Substitutions in a nanobody against an RPN2_C domain-containing protein

The target is an RPN2_C domain-containing protein from Rhabditida: MRDCLYQDDAVTGEAAGLAMGLVMVGGMQTEAYQEMVQYVCDTQHDKIQRGLRTGIALLAYGQQEEAEKLIAPLLEHKSNSVLRSTAVCMLAMAYAGSGKADVVRRLLAKVAADPNQDVKRFAVIAIGFVLSKLVYFQ

The starting nanobody, numbered sequentially along its chain, is: QVQLVESGGGLVQAGGSLRLSCAASRSLSGYYRIGWYRQAPGKQRELVADIIDYNIKNYADSVKGRFTIARDNAKNTAYLQMNSLKPEDTAVYYCNAENLKNPADDLWGQGTQVTVSS

Modelled complex:
């Protein structure tokens, strides 16, 4: 999967980024995290960034406060909105279903004040994940 | 009180290389991000490169492939290796360290001049 990611082909790279996150969901492996975040900064392809952002977020799934050391530096990055939006997606996954008010407040601050519209959009979606009690099951 | 001191600037011909150093007077514990900025006369200060904890490196498009940032935590020093220098890289280069808990504690060096002649 790593080799498919680094071919820098938009369709293959998007799928590889997502697949790496799914294989390692909730695992919080530092080396995989560093490689994926580095490539999300380096790639020119929006589709690869999209796949990587989701994959990186899945690494943090369910980890709540344990993920904060990885999230915080990206969330506050002043010049790179791709890093900030990735961090917002990580918050969504890390605290999915938790209902934690302090996390919702942090996300609302991004909705209100972040200069980047995509960060704002992801923050709105992330609030939905944090407040979700359960995925619909019928 | 922590101080940042840049060094390694100077005059170099186009195509040449320089290595900038940013030495901290004390530990940079708590400073999650080290950045290099530059400012040419009459222009706004711009980010050149930064390095975040876990060795995440980000570069301005104008320097990708030519500049490399590194951090040596044991020496409290960050480096900017600048290769294939162009006259457009002429500027005062500043080192910056950012603290997550208190943005008012951000650190800036005094700057070092880099001049690239054609």
């Amino acid at each position: 999967m790593r080799d498919c990611l680094y071919q820098d082909d938009a369709v293959t790279g998007e799928a590889a980024g997502l697949a790496m996150g799914l294989v390692m969901v909730g695992g919080m492996q530092t080396e995989a995290y560093q490689e994926m975040v580095q490539y999300v900064c380096d790639t020119q392809h929006d589709k690869i960034q999209r796949g990587l952002r989701t994959g990186i977020a899945l690494l943090a799934y369910g980890q709540q406060e344990e993920a904060e050391k990885l999230i915080a530096p990206l969330l506050e990055h002043k010049s790179n909105s791709v890093l900030r939006s990735t961090a917002v997606c990580m918050l969504a996954m890390a605290y999915a279903g938790s209902g934690k008010a302090d996390v919702v407040r942090r996300l609302l601050a991004k909705v209100a004040a972040d200069p980047n519209q995509d960060v704002k959009r992801f923050a709105v979606i992330a609030i939905g994940f944090v407040l979700s009690k359960l995925v619909y099951f019928q | 009180q922590v101080q940042l001191v840049e060094s390694g600037g100077g005059l170099v011909q186009a195509g040449g290389s320089l290595r900038l150093s940013c030495a901290a007077s004390r530990s940079l514990s708590g400073y999650y991000r080290i950045g290099w900025y530059r400012q040419a006369p009459g222009k706004q200060r711009e980010l050149v490169a930064d390095i975040i904890d876990y060795n995440i490196k980000n570069y301005a498009d104008s320097v990708k492939g030519r500049f490399t940032i590194a951090r040596d935590n044991a020496k409290n020093t960050a480096y900017l290796q600048m290769n294939s220098l162009k006259p457009e890289d002429t500027a005062v280069y500043y080192c910056n360290a950012e603290n997550l808990k208190n943005p008012a504690d951000d650190l800036w060096g005094q700057g070092t001049q880099v001049t690239v002649s054609s």

All structures and outcomes here are computed predictions, and none has been tested by experiment.

The first mutant, N55L in the nanobody's CDR2, is predicted to bind worse than the starting sequence, our template. It trades a polar amide for a hydrophobic side chain of similar size. Neither version settles into a reliable pose on the target, so contacts cannot explain the drop.

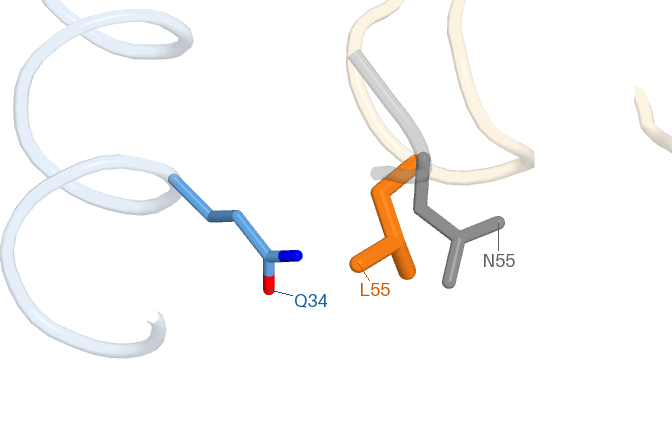
N55L near the target's Gln34, with the old side chain in gray, the new one in orange and target residues in blue. Here and below, any dashes link polar atoms that lie close in one sampled model; the text goes by what most predictions agree on, which may be fewer bonds.

With N58S, also in CDR2, predicted affinity falls. Serine keeps the position polar but shortens its reach, and the placement of the nanobody remains uncertain.

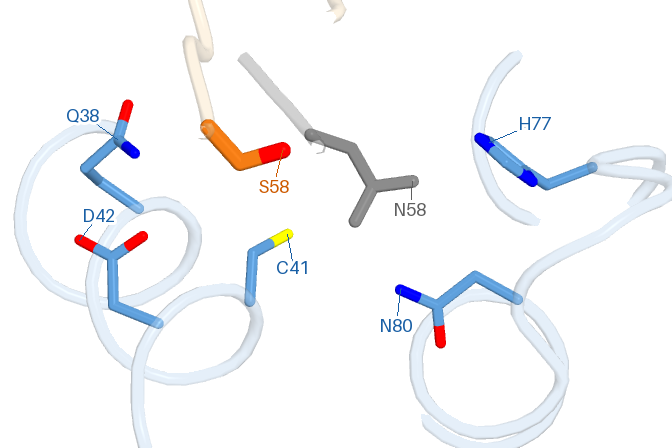
N58S with the target's Gln38, Cys41, Asp42, His77 and Asn80.

Y54R leaves predicted binding about where it was. A flexible, positively charged side chain replaces an aromatic ring in CDR2, but without a dependable pose this says little about which the target prefers.

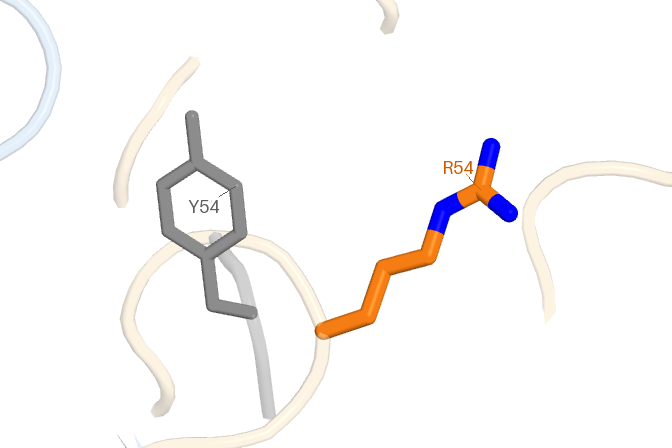
Y54R, with the old binder laid onto the new pose and no target residue close enough to draw.

I52P is disfavored by the calculation. Proline restricts the backbone and removes its amide hydrogen, which may disturb the start of CDR2, though there are no trustworthy contacts to check this against.

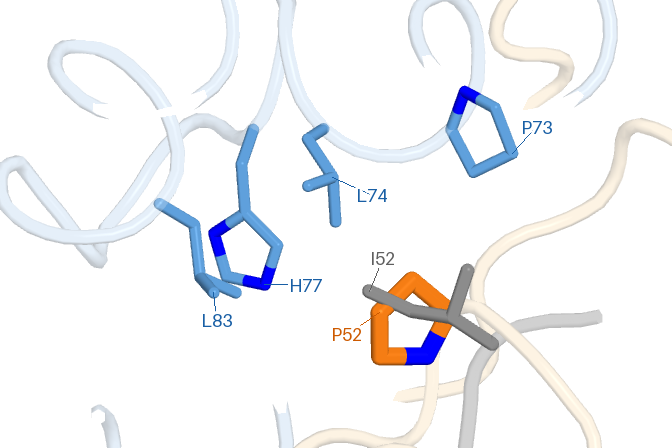
I52P with the target's Pro73, Leu74, His77 and Leu83.

In CDR3, E98H makes the modelled interaction weaker. The nanobody gives up a negative charge for a mostly neutral ring, and its position on the target is still unresolved.

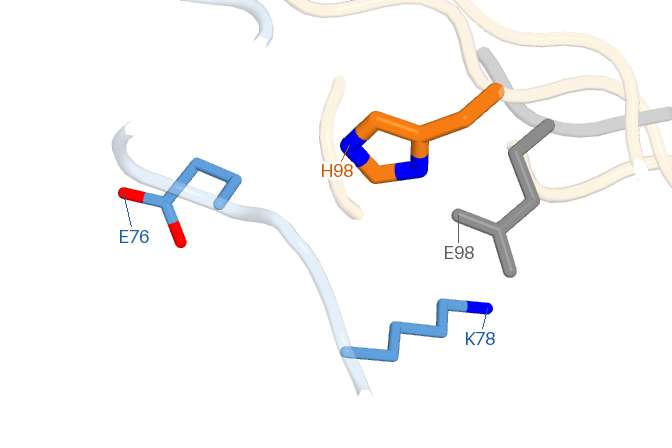
E98H with the target's Glu76 and Lys78.

The mutant N58Y is predicted to bind more weakly, again with no reliable pose. Neither a small hydroxyl side chain nor a large aromatic one has improved on asparagine at this CDR2 position.

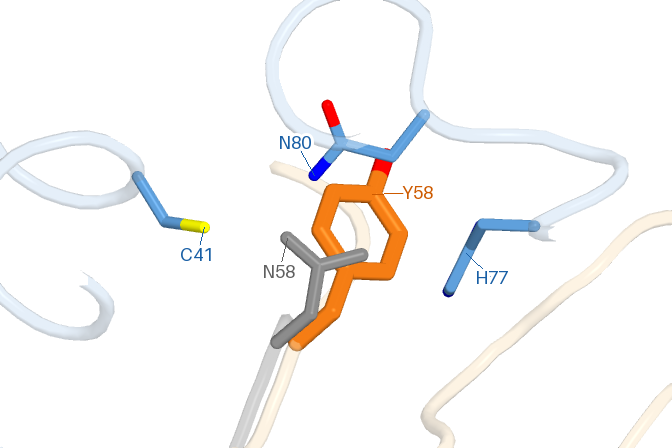
N58Y with the target's Cys41, His77 and Asn80.

I56Y lowers predicted affinity. It puts a broad ring with a polar tip where CDR2 had a branched aliphatic group. Either size or polarity could be responsible, and the unsettled pose cannot tell us which.

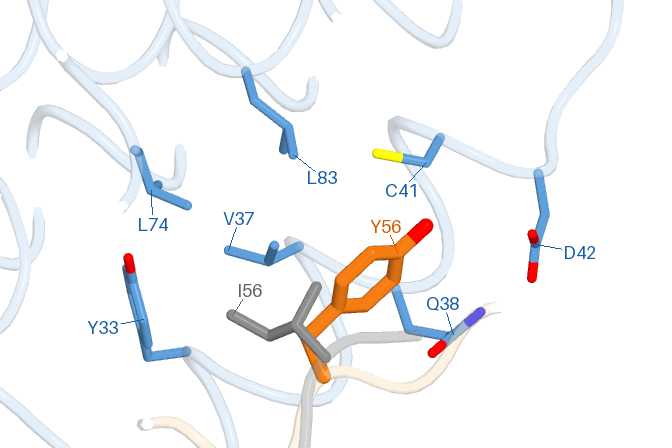
I56Y among the target's Tyr33, Val37, Gln38, Cys41, Asp42, Leu74 and Leu83.

The CDR3 double mutant L100I/D106P is predicted to bind worse. One substitution moves a branch closer to the backbone, while the other removes a charge and constrains the loop. Their effects cannot be separated, and no dependable contacts emerge.

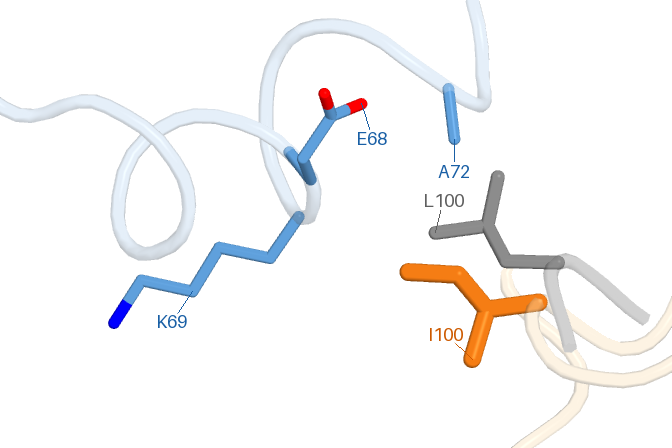
L100I with the target's Glu68, Lys69 and Ala72, the old binder laid onto the new pose.

With I56F, the modelled interaction gets weaker and the pose stays uncertain. Phenylalanine lacks tyrosine's hydroxyl, so the two results together suggest that the bulk or shape of a ring is unwelcome at nanobody position 56. The starting sequence is still the template.

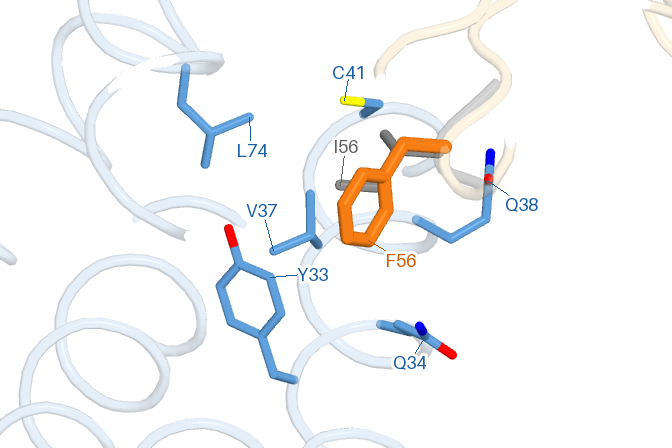
I56F among the target's Tyr33, Gln34, Val37, Gln38, Cys41 and Leu74.

N58V is predicted to bind more tightly, and it becomes the new template. The nanobody now takes up a credible pose, with Val58 resting against the target's Asn80, in a loop. Valine is compact and nonpolar, and it can be buried without needing hydrogen bond partners. That may be why it suits this spot better than asparagine, serine or the much larger tyrosine.

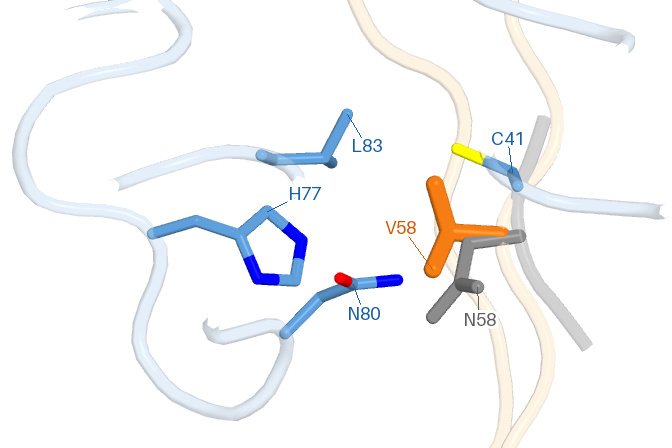
N58V with the target's Cys41, His77, Asn80 and Leu83.

Adding N102D to this template makes no real difference to predicted affinity. Neither the amide nor the acid at this CDR3 position keeps steady contact with the target, so the new charge has no obvious partner. Elsewhere the nanobody's Ile52 picks up a contact with the target's Pro73, without evident benefit, and the substitution is not kept.

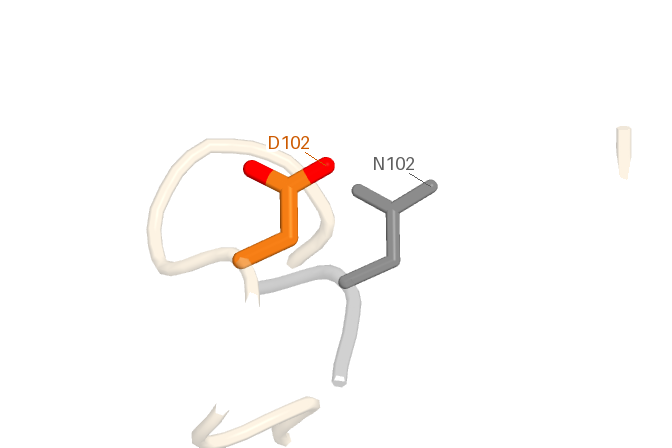
N102D, with no target residue close enough to draw.

Predicted affinity falls with V58Q. The template's Val58 lies against the target's Asn80, whereas the glutamine mutant has no reliable pose at all. A longer, flexible amide seems a poor replacement for a short hydrophobic group, in line with the earlier results at this position.

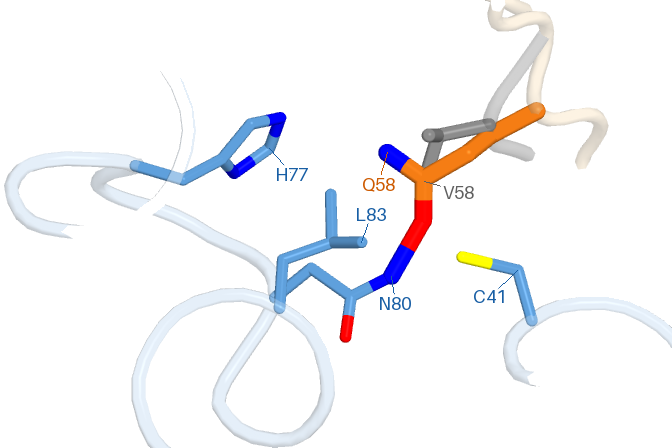
V58Q with the target's Cys41, His77, Asn80 and Leu83.

I56Q is predicted to bind far worse. In the template, the nanobody's Ile56 sits against Gln34 and Val37 on a target helix, and with glutamine the pose becomes uncertain again. Since both aromatic substitutions were also disfavored, this site probably needs an aliphatic shape as well as a nonpolar surface.

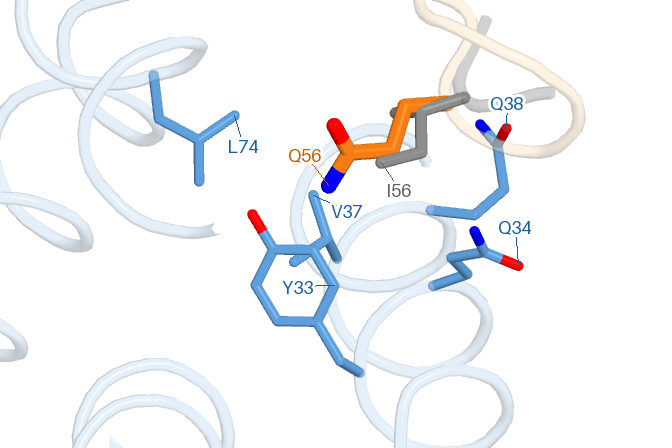
I56Q laid onto the earlier design's pose, with the target's Tyr33, Gln34, Val37, Gln38 and Leu74.

With D53P in CDR2, predicted affinity rises sharply, and this mutant takes over as the template. Both the old aspartate and the new proline touch the target's Pro73, but proline offers that nonpolar ring an uncharged surface. Next door, the nanobody's Tyr54 gains contacts with the target's Thr30, Tyr33 and Gln34, while the nanobody's Asn55 loses its hydrogen bond to Gln34. A plausible reading is that proline holds the loop in a shape that presents Tyr54 to the helix, and that the added packing outweighs the lost bond.

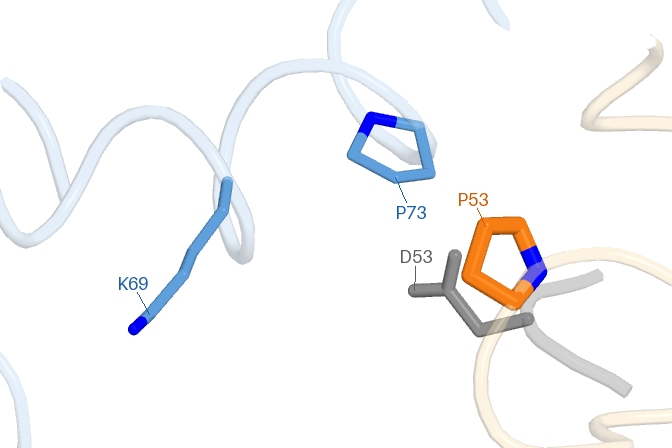
D53P with the target's Lys69 and Pro73.

V58S is disfavored by the calculation. In this template, Val58 nestles among the target's Cys41, His77, Asn80 and Leu83, while serine only grazes Cys41. The nanobody also loses the packing of Asp50 against the target's His77 and the hydrogen bond from framework Lys64 to the backbone of Cys41. Its Ile52, Glu98 and Leu100 find new contacts with the target's His77, Lys78 and Glu76, respectively, but these apparently do not compensate. Serine is probably too small and polar to fill valine's place.

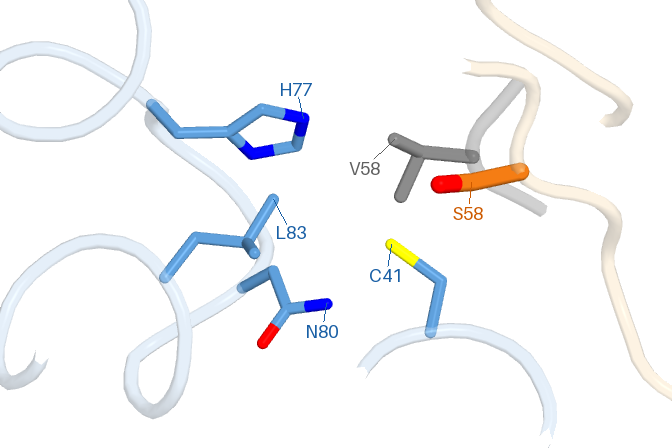
V58S with the target's Cys41, His77, Asn80 and Leu83.

The double mutant R33S/K101E, which changes CDR1 and CDR3, is predicted to bind better and is carried forward as the template. Neither position holds a steady contact with the target before or after, so the effect looks indirect. The nanobody's Tyr31 now lies against the target's Lys69 and hydrogen bonds to its backbone, and the nanobody's Leu100 meets the target's Pro73 as Tyr32 leaves it. The pair also makes the nanobody less positive, which might help near the target's Lys69 and Lys78, but neither substitution can be credited alone.

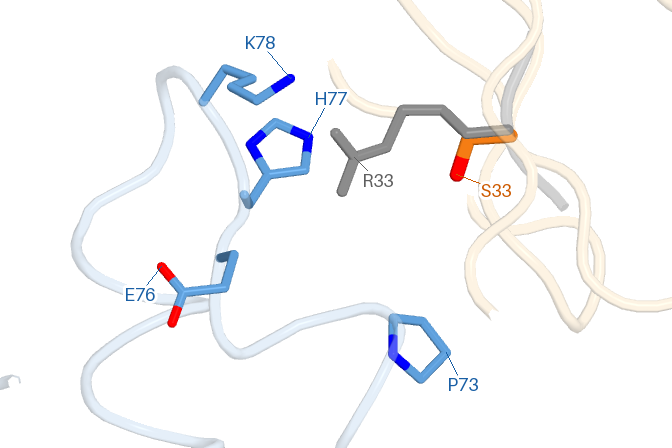
R33S with the target's Pro73, Glu76, His77 and Lys78.

I52M/I56T makes the modelled interaction much weaker. In CDR2, Ile52 touches the target's Pro73, whereas the longer methionine reaches Leu74, His77 and Leu83 instead. Ile56 spans the target's Tyr33, Gln34, Val37 and Gln38, and the smaller, more polar threonine keeps only Val37 and Gln38. The nanobody's Val58 loses the target's Leu83, and its Lys64 loses the hydrogen bond to Cys41, although its Asp106 gains a salt bridge with the target's Lys78. Methionine may crowd Val58, and threonine may cover too little of the helix, but the two are not tested separately.

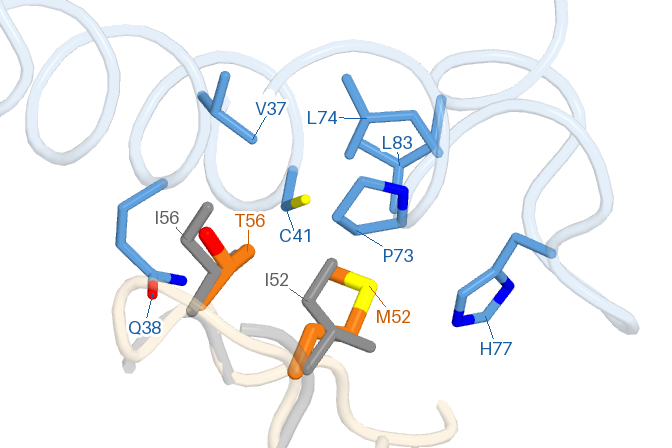
I52M/I56T with the target's Val37, Gln38, Cys41, Pro73, Leu74, His77 and Leu83.

D50I is predicted to bind far more weakly. The nanobody's Asp50, in CDR2, both packs against the target's His77 and hydrogen bonds to it. Isoleucine cannot make that bond and hardly reaches the histidine, and the nanobody's Val58 also loses contact with the target's Leu83. This part of the interface appears to need a polar partner, even with nonpolar packing close by.

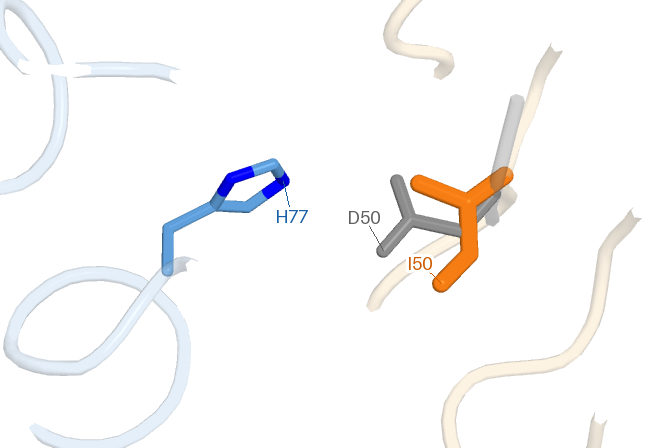
D50I with the target's His77.

The best design overall is therefore R33S/D53P/N58V/K101E, which has a confidently modelled interface and is predicted to bind far better than the starting nanobody: QVQLVESGGGLVQAGGSLRLSCAASRSLSGYYSIGWYRQAPGKQRELVADIIPYNIKVYADSVKGRFTIARDNAKNTAYLQMNSLKPEDTAVYYCNAENLENPADDLWGQGTQVTVSS

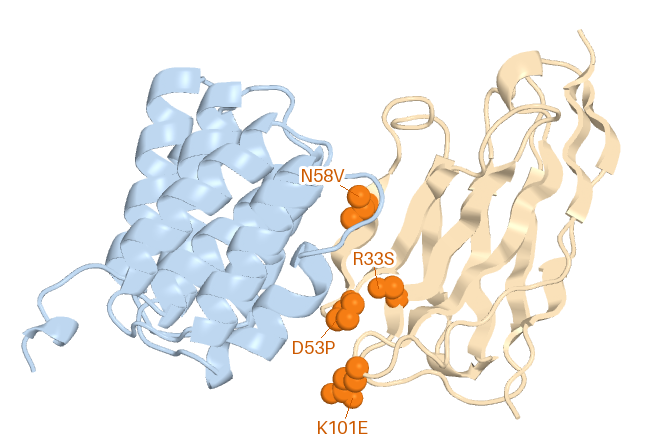
The final complex, with the target in pale blue, the nanobody in pale orange and side chains that differ from the start as orange spheres.

For this target, the predictions favor an interface built mainly on CDR2. They call for a compact hydrophobic side chain at nanobody position 58, with valine fitting against the target's His77, Asn80 and Leu83, and for isoleucine at position 56, lying across the target's Tyr33, Gln34, Val37 and Gln38. Proline is favored at position 53, where it joins Ile52 against the target's Pro73 and may help Tyr54 reach the target's Thr30, Tyr33 and Leu70. Position 50 appears to need a hydrogen bond partner for the target's His77, which aspartate provides.

Around this core, the modelled nanobody uses Tyr31 against the target's Lys69, Leu100 against Pro73, and Glu98 in a salt bridge with Lys78. The backbone of its Lys57 hydrogen bonds to the target's Gln38, while framework residues Leu47 and Lys64 meet the target's Ser79 and the backbone of Cys41. Ser33 and Glu101 are favored as a pair, despite making no steady contact themselves.

The calculations argue against aromatic rings or glutamine at position 56, polar or bulky residues at 58, isoleucine at 50, and Met52 combined with Thr56. Proline at 52, leucine at 55, histidine at 98 and Ile100 with Pro106 are also disfavored, though only in a nanobody that has no reliable pose.